The target was a hemerythrin-like domain-containing protein from a hydrothermal vent metagenome, and the sequence used may represent a single domain of it. Its site was a largely helical surface, hydrophobic in the middle and charged at the edge.

Target sequence: MGFRLDSKFLTGVSWQDRQHRDVMRNITDLFVAIENGDGSEEMLKLLAFLDEYVVVHFHEEEKVMNICHYPPELAHDHMHDHTAFIIVLSQYRVELELDNSIEQIKIIGLSLRDWLEEHMMRMDKKLGVFLTEMAVA

Starting minibinder, 85 residues: SSIEELKEKISSLKVSDDPAERAAQLYEIIEAIKEIGGADEELIEAFTEKFPEEGKEILDALEKYGDDDEFEKLLIKIFVAIILQ

Here is the predicted structure of the unmutated complex.
């Protein structure tokens, strides 16, 4: 059964939207598990997924920004966001080593969801608009 | 040997179904060709076999403009078109 990304997060760029859908599916699985009384396994899966997939996604976005000559100030802000998230993931791994209660899992899960949604709506959408505008110019 | 290494890389390349990765694959090949400073017939054949539409567009543009600012502008538009698929 396929996961459907909320339309407000769509950039209109198919590979971005596919990657965003995969991230949001993993977050949804976590919260379903929390609602069912446990999310510890799903949090570990989400973190492992984020370690690999988000890094790949960031690399692809940064490569696209270079190939297509994305404005340097916009590229800098986008890459700064990427670096900030990598640091945040490292911090959350430490916090979960100290406290892996369902309450802590929910707090970190909400923070990850909020950050990823904000990043997609602000940074990834700007890149998508730039690419779409380059295509018609 | 640089040209021979590029021929082998292209010949063994599995062109990605992911548009962003496909654009990156094409970009790397074009940068390598520019770094080498040219291409022989075998390299051109390997390139156009892997990228039949994009390769033709790029070769036509290179023939029309040469490697100048106009070629670079067209090249970026080709990459954007791939990335948006």
């Amino acid at each position: 059964m396929g996961f459907r990304l909320d339309s407000k997060f769509l950039t209109g760029v198919s590979w971005q939207d596919r990657q965003h859908r995969d991230v949001m599916r993993n977050i949804t699985d976590l919260f379903v598990a929390i609602e069912n009384g446990d999310g510890s396994e799903e949090m570990l899966k989400l973190l492992a997924f984020l370690d690999e997939y988000v890094v790949v996604h960031f690399h692809e976005e940064e490569k696209v920004m270079n190939i297509c000559h994305y404005p340097p100030e916009l590229a800098h802000d986008h890459m700064h966001d990427h670096t900030a998230f990598i640091i945040v993931l490292s911090q959350y791994r430490v916090e979960l080593e100290l406290d892996n209660s369902i309450e802590q899992i929910k707090i970190i899960g909400l923070s990850l969801r909020d950050w990823l949604e904000e990043h997609m709506m602000r940074m990834d959408k700007k890149l998508g608009v730039f690419l779409t505008e380059m295509a018609v110019a | 040997s640089s040209i021979e290494e590029l021929k082998e890389k292209i010949s063994s390349l599995k062109v990605s179904d992911d548009p962003a990765e496909r654009a990156a694959q094409l970009y790397e090949i074009i940068e390598a060709i520019k770094e080498i400073g040219g291409a022989d017939e075998e390299l051109i054949e390997a390139f156009t076999e892997k990228f039949p539409e994009e390769g033709k567009e790029i070769l036509d543009a290179l023939e029309k403009y040469g490697d100048d600012d106009e070629f670079e502008k067209l090249l970026i538009k080709i990459f954007v078109a791939i990335i948006l698929q």

Nothing was tested at the bench, so all structures and changes in binding described here are computational predictions.

The binder initially met the site mainly through its second and fifth helices, which lay against target Trp15, Val64, Ile67, Cys68, Leu131 and their neighbours. Binder Asp18 and Glu28 formed salt bridges with target Arg18 and Lys63, respectively. Each design was compared with the parent, the best sequence up to that point.

The first design, with glutamine in place of Ile76, left predicted binding essentially unchanged, and the parent was kept. The isoleucine, on the fifth helix, had rested against target Cys68 and His69. Glutamine still touched Cys68, hydrogen-bonded to its backbone and exchanged His69 for Met134, an apparently even trade.

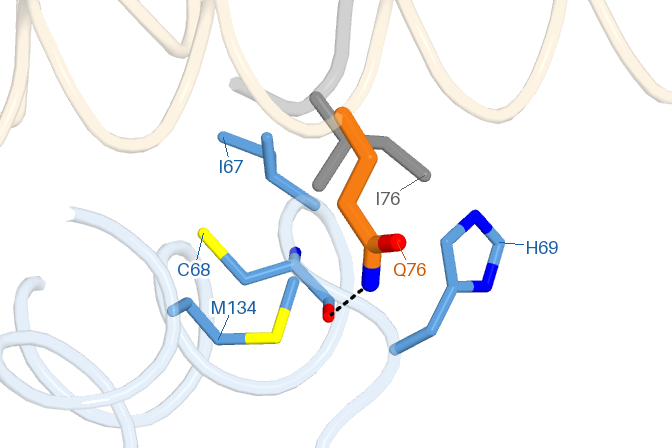
Glutamine in place of Ile76 near target Cys68, His69 and Met134, with the old side chain gray, the new one orange and target residues blue. These views use one predicted model apiece and draw its polar contacts as dashes; the text counts only contacts that most of the models share.

Glycine in place of Ala24, serine in place of Ile76 and phenylalanine in place of Ile83 gave a poorer predicted binder. It could not be placed reliably on the target, so any explanation rests on the parent's contacts. Glycine may have loosened the second helix beside target Lys63, serine offered less packing surface, and phenylalanine may have crowded target Trp15 and Val64.

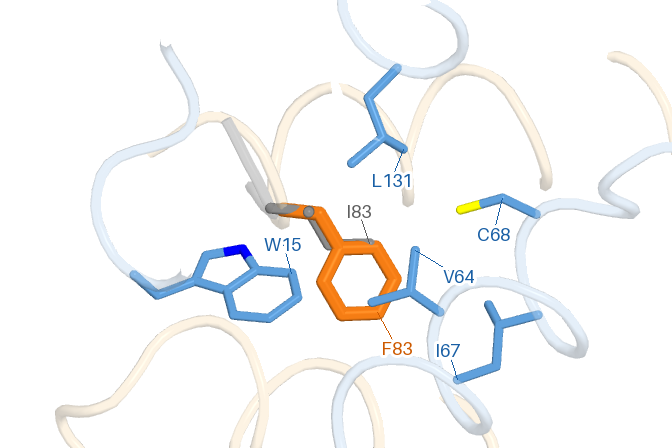
Phenylalanine in place of Ile83, with target Trp15, Val64 and Leu131.

Threonine in place of Ile76, together with glutamine in place of Leu84, was predicted to diminish binding greatly. Leu84 had covered target Val13 and Leu131. Making two hydrophobic contact residues polar at once may have cost too much, although no dependable complex emerged to show which mattered.

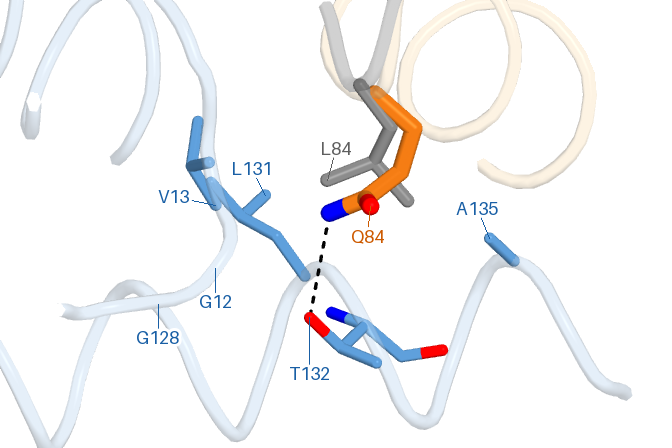
Glutamine in place of Leu84, with target Gly12, Val13 and Leu131.

A design carrying histidine in place of Tyr27 and leucine in place of Phe47 was a poorer predicted binder, with an uncertain position on the target. Tyr27, on the second helix, had hydrogen-bonded to target Asn66 and leaned on Ile67. Phe47 made no stable target contact, so any effect there may have come through the binder's fold.

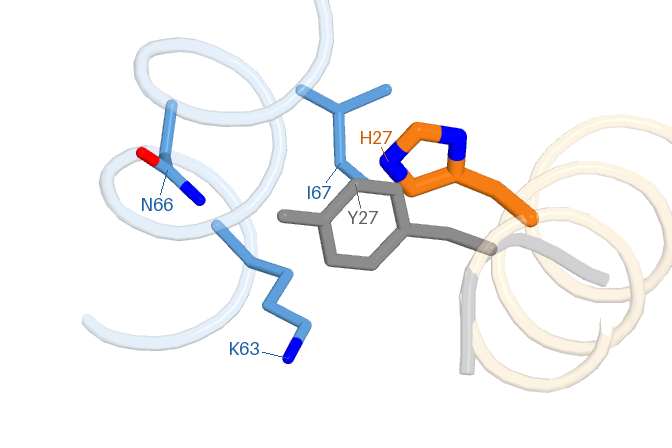
Histidine in place of Tyr27, overlaid on the parent's pose, with target Asn66 and Ile67.

Methionine in place of both Lys77 and Val80, with leucine in place of Ile83, produced a much poorer predicted binder that docked unreliably. Lys77 had hydrogen-bonded to the backbone of target Ala137, which a methionine side chain cannot do. Val80 had nestled among target Cys68, Leu131, Met134 and Ala135, where a longer residue may not have fitted.

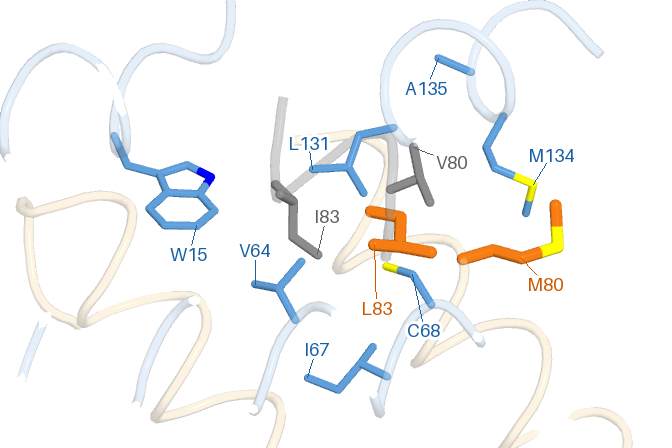
Leucine in place of Ile83 and methionine in place of Val80, overlaid on the parent's pose, with target Trp15, Val64, Leu131 and Met134.

The next design had tyrosine in place of Asp18, glutamate in place of Ala20 and arginine in place of Leu84, and was predicted to diminish binding sharply. Its geometry was unresolved, but tyrosine could not keep the salt bridge to target Arg18. The glutamate probably faced repulsion from target Glu60, while arginine brought charge to a spot bordered by target Val13 and Leu131.

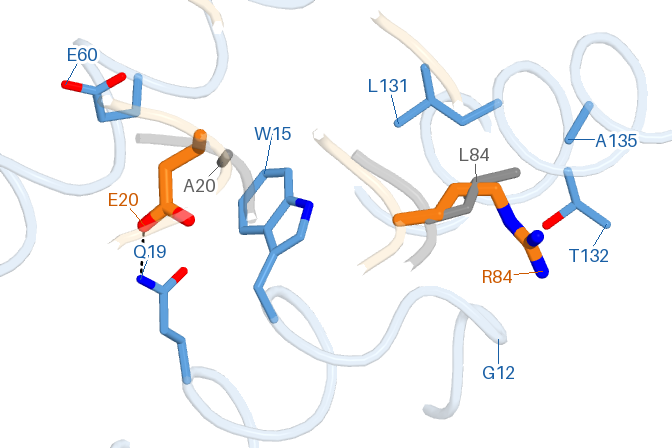
Arginine in place of Leu84 and glutamate in place of Ala20, with target Trp15, Glu60 and Leu131.

Valine in place of Ala20 and arginine in place of Gln85 were together predicted to boost binding, and both were carried forward. Valine retained the alanine's contacts with target Trp15 and Glu60 and also reached Val64. The terminal glutamine had only grazed target Ser14, and arginine found no lasting partner. Fuller hydrophobic packing was therefore the likelier explanation, and the gain came despite the loss of the salt bridge from binder Asp18 to target Arg18.

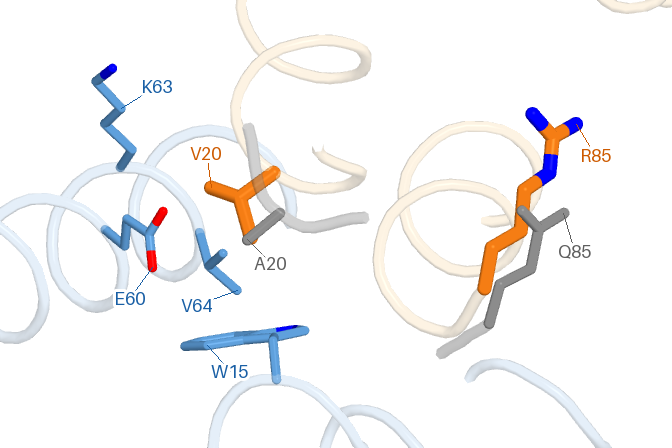
Valine in place of Ala20 and arginine in place of Gln85, with target Trp15, Glu60 and Val64.

With alanine in place of both Val20 and Tyr27, the design was a far poorer predicted binder, and no trustworthy arrangement was found. The substitutions undid the recent enlargement beside target Val64 and removed the ring lying on target Ile67, presumably leaving the second helix too little to grip with.

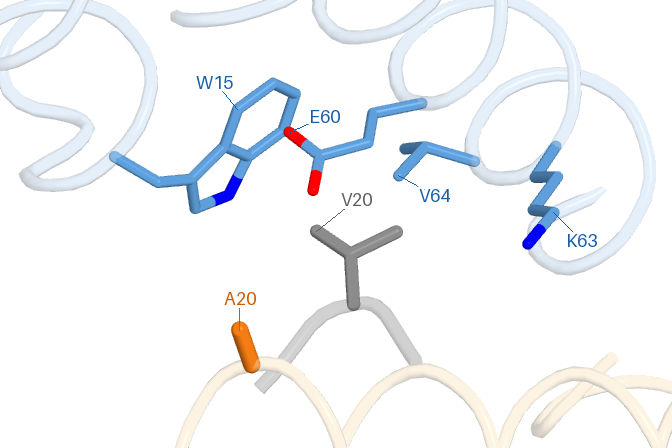
Alanine in place of Val20, overlaid on the parent's pose, with target Trp15, Glu60 and Val64.

Tyrosine in place of Lys77 and arginine in place of Phe79 were predicted to diminish binding severely. The complex was ill defined, but the lysine's bond to target Ala137 was at risk, and a charged group was probably a poor replacement for the phenyl ring against target Ile67.

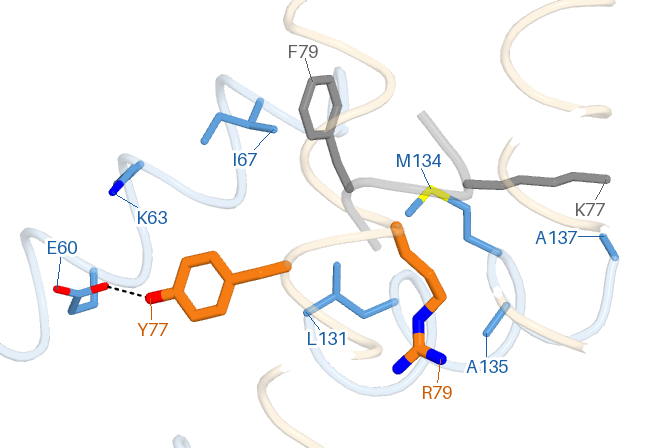
Arginine in place of Phe79 and tyrosine in place of Lys77, with target Ile67, Ala135 and Ala137.

Tyrosine in place of Glu21, combined with isoleucine in place of Tyr27, made a much poorer predicted binder without a settled orientation. In this parent Glu21 formed a salt bridge with target Lys63. Losing that charge, or the flat ring against target Ile67, could have been responsible.

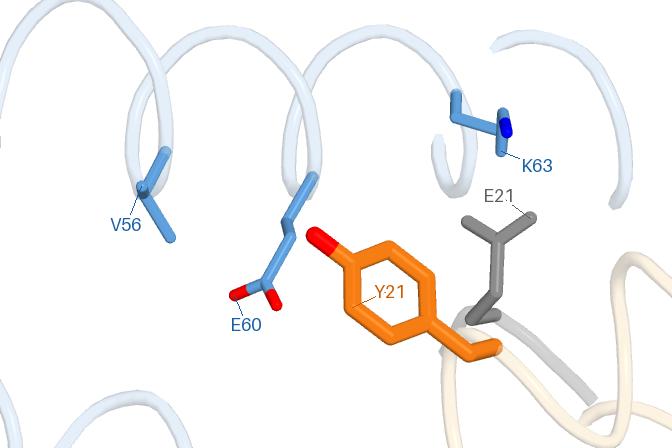
Tyrosine in place of Glu21, with target Val56, Glu60 and Lys63.

Methionine in place of Phe79 and threonine in place of Leu84 likewise gave a far poorer predicted binder. No clear binding mode remained. Flexible methionine may have covered target Ile67 less well than the ring did, and threonine may have been too short for target Val13 and Leu131.

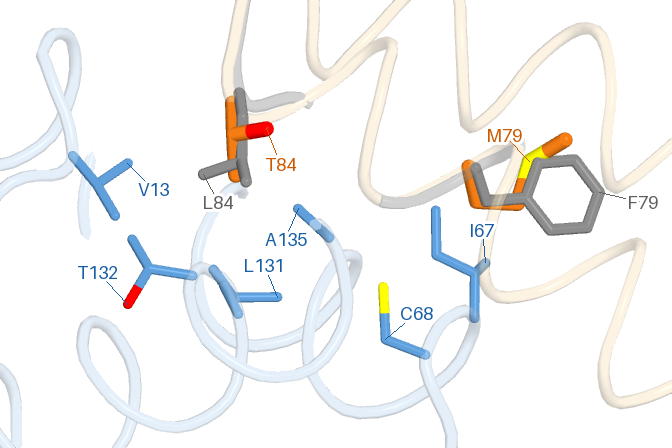
Threonine in place of Leu84 and methionine in place of Phe79, with target Val13, Ile67 and Leu131.

Phenylalanine in place of Tyr27, arginine in place of Lys77 and alanine in place of Ile83 were predicted to diminish binding greatly, leaving the placement in doubt. The first two were conservative substitutions. Suspicion thus fell mainly on the alanine, which removed most of the side chain seated against target Trp15 and Val64.

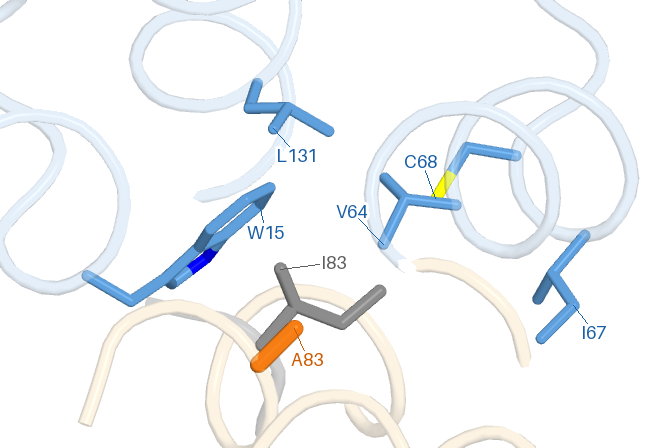
Alanine in place of Ile83, with target Trp15, Val64 and Leu131.

Histidine in place of Tyr27, this time with alanine in place of Leu74, yielded a better predicted binder that became the parent. Histidine lay on target Ile67 as tyrosine had, and position 74 made no consistent target contact before or after, so the contacts did not explain the gain. The earlier loss with this histidine evidently depended on its companion substitution or its parent.

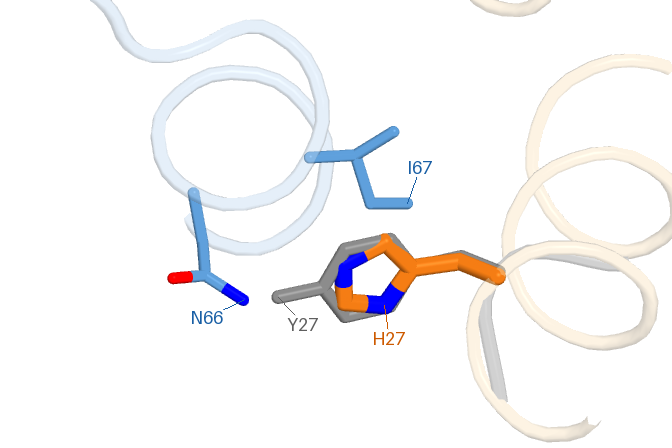
Histidine in place of Tyr27, with target Asn66 and Ile67.

Leucine in place of Ala24 and aspartate in place of Val80 resulted in a far poorer predicted binder with no credible docking. Ala24 had only brushed target Lys63 and Ile67. The more obvious liability was the aspartate, since burying a carboxylate among target Cys68, Leu131, Met134 and Ala135 would cost its hydration without supplying a countercharge.

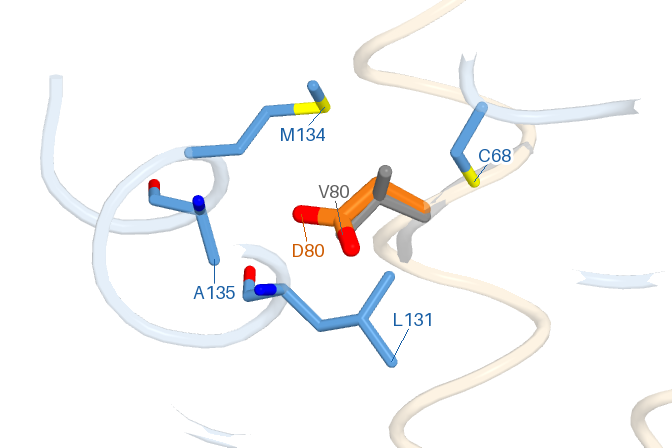
Aspartate in place of Val80, with target Cys68, Leu131, Met134 and Ala135.

Methionine in place of Ala23, leucine in place of Ile83 and glutamine in place of Leu84 were predicted to boost binding, and all were retained. Whereas alanine had scarcely reached target Ile67, methionine packed against both it and Val64. Leucine preserved the contacts with target Trp15 and Val64, including a backbone hydrogen bond to Trp15. Glutamine gave up target Leu131 but stayed against Val13 and hydrogen-bonded to Ser14 and the Gly12 backbone.

Elsewhere, binder Glu72, Lys77 and Arg85 gained contacts with target His69, Ala135 and Arg18, respectively, while binder Ile76 lost target His69 and binder Val80 lost target Cys68 and Met134. Both Leu83 and Gln84 had appeared in poorer predicted binders, so their value seemed to depend on context, and no single substitution could be credited.

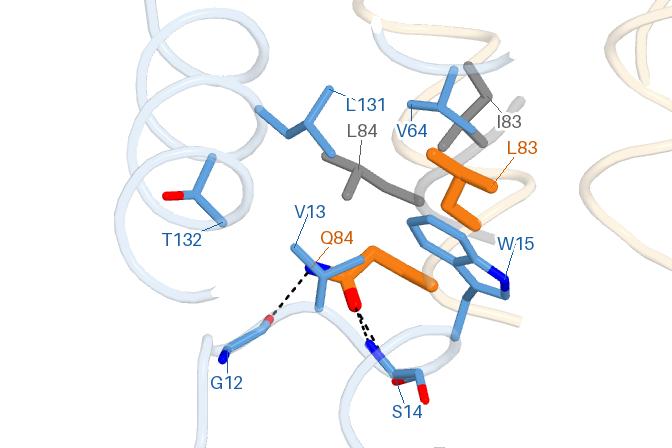
Leucine in place of Ile83 and glutamine in place of Leu84, with target Gly12, Ser14, Trp15 and Val64.

Threonine in place of Asp18, on its own, gave a better predicted binder and was adopted. This loop aspartate no longer had its salt bridge but still lay near the negatively charged target Glu60. Threonine made no persistent contact, and the bond from binder Glu72 to target His69 disappeared, so relief of repulsion was the probable benefit.

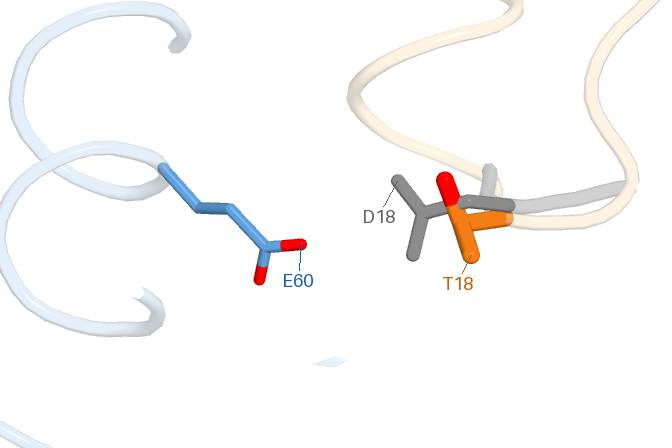
Threonine in place of Asp18, with target Glu60.

Glutamine in place of both Glu5 and Arg85 made no appreciable difference to predicted binding, and the parent stood. Position 5, on the first helix, had no regular target contact with either residue. Position 85 bonded to target Arg18 through its own backbone, which glutamine did equally.

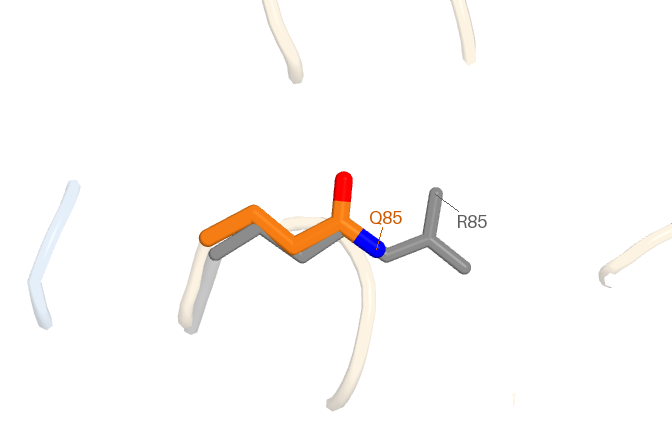
Glutamine in place of Arg85, with no target residue near enough to be drawn.

The best design overall was the one that introduced Thr18, and it also carried Val20, Met23, His27, Ala74, Leu83, Gln84 and Arg85. It was a far better predicted binder than the starting sequence, with a confidently modelled interface.

Final sequence: SSIEELKEKISSLKVSDTPVERMAQLHEIIEAIKEIGGADEELIEAFTEKFPEEGKEILDALEKYGDDDEFEKALIKIFVAILQR

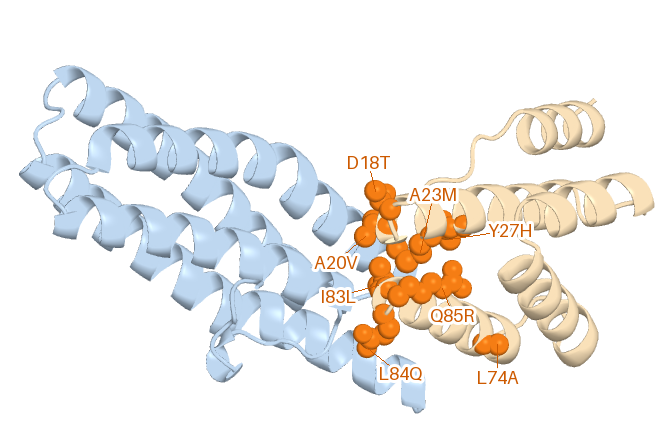
The final complex, with the target pale blue, the binder pale orange and side chains that differ from the start shown as orange spheres.

Taken together, the predictions favored hydrophobic coverage of target Trp15, Val64 and Ile67, supplied by binder Val20, Met23 and Leu83 and by rings at positions 27 and 79. They also favored a compact nonpolar residue at binder position 80, against target Leu131 and Ala135, while position 76 accepted isoleucine or glutamine. At the margins, the preferred design paired binder Glu21 with target Lys63, Lys77 with the target Ala137 backbone, and Gln84 with target Gly12 and Ser14. The predictions argued against negative charge near target Glu60, charged residues at binder positions 79 and 80, and alanine at 27 or 83, although most of these warnings came from combined substitutions.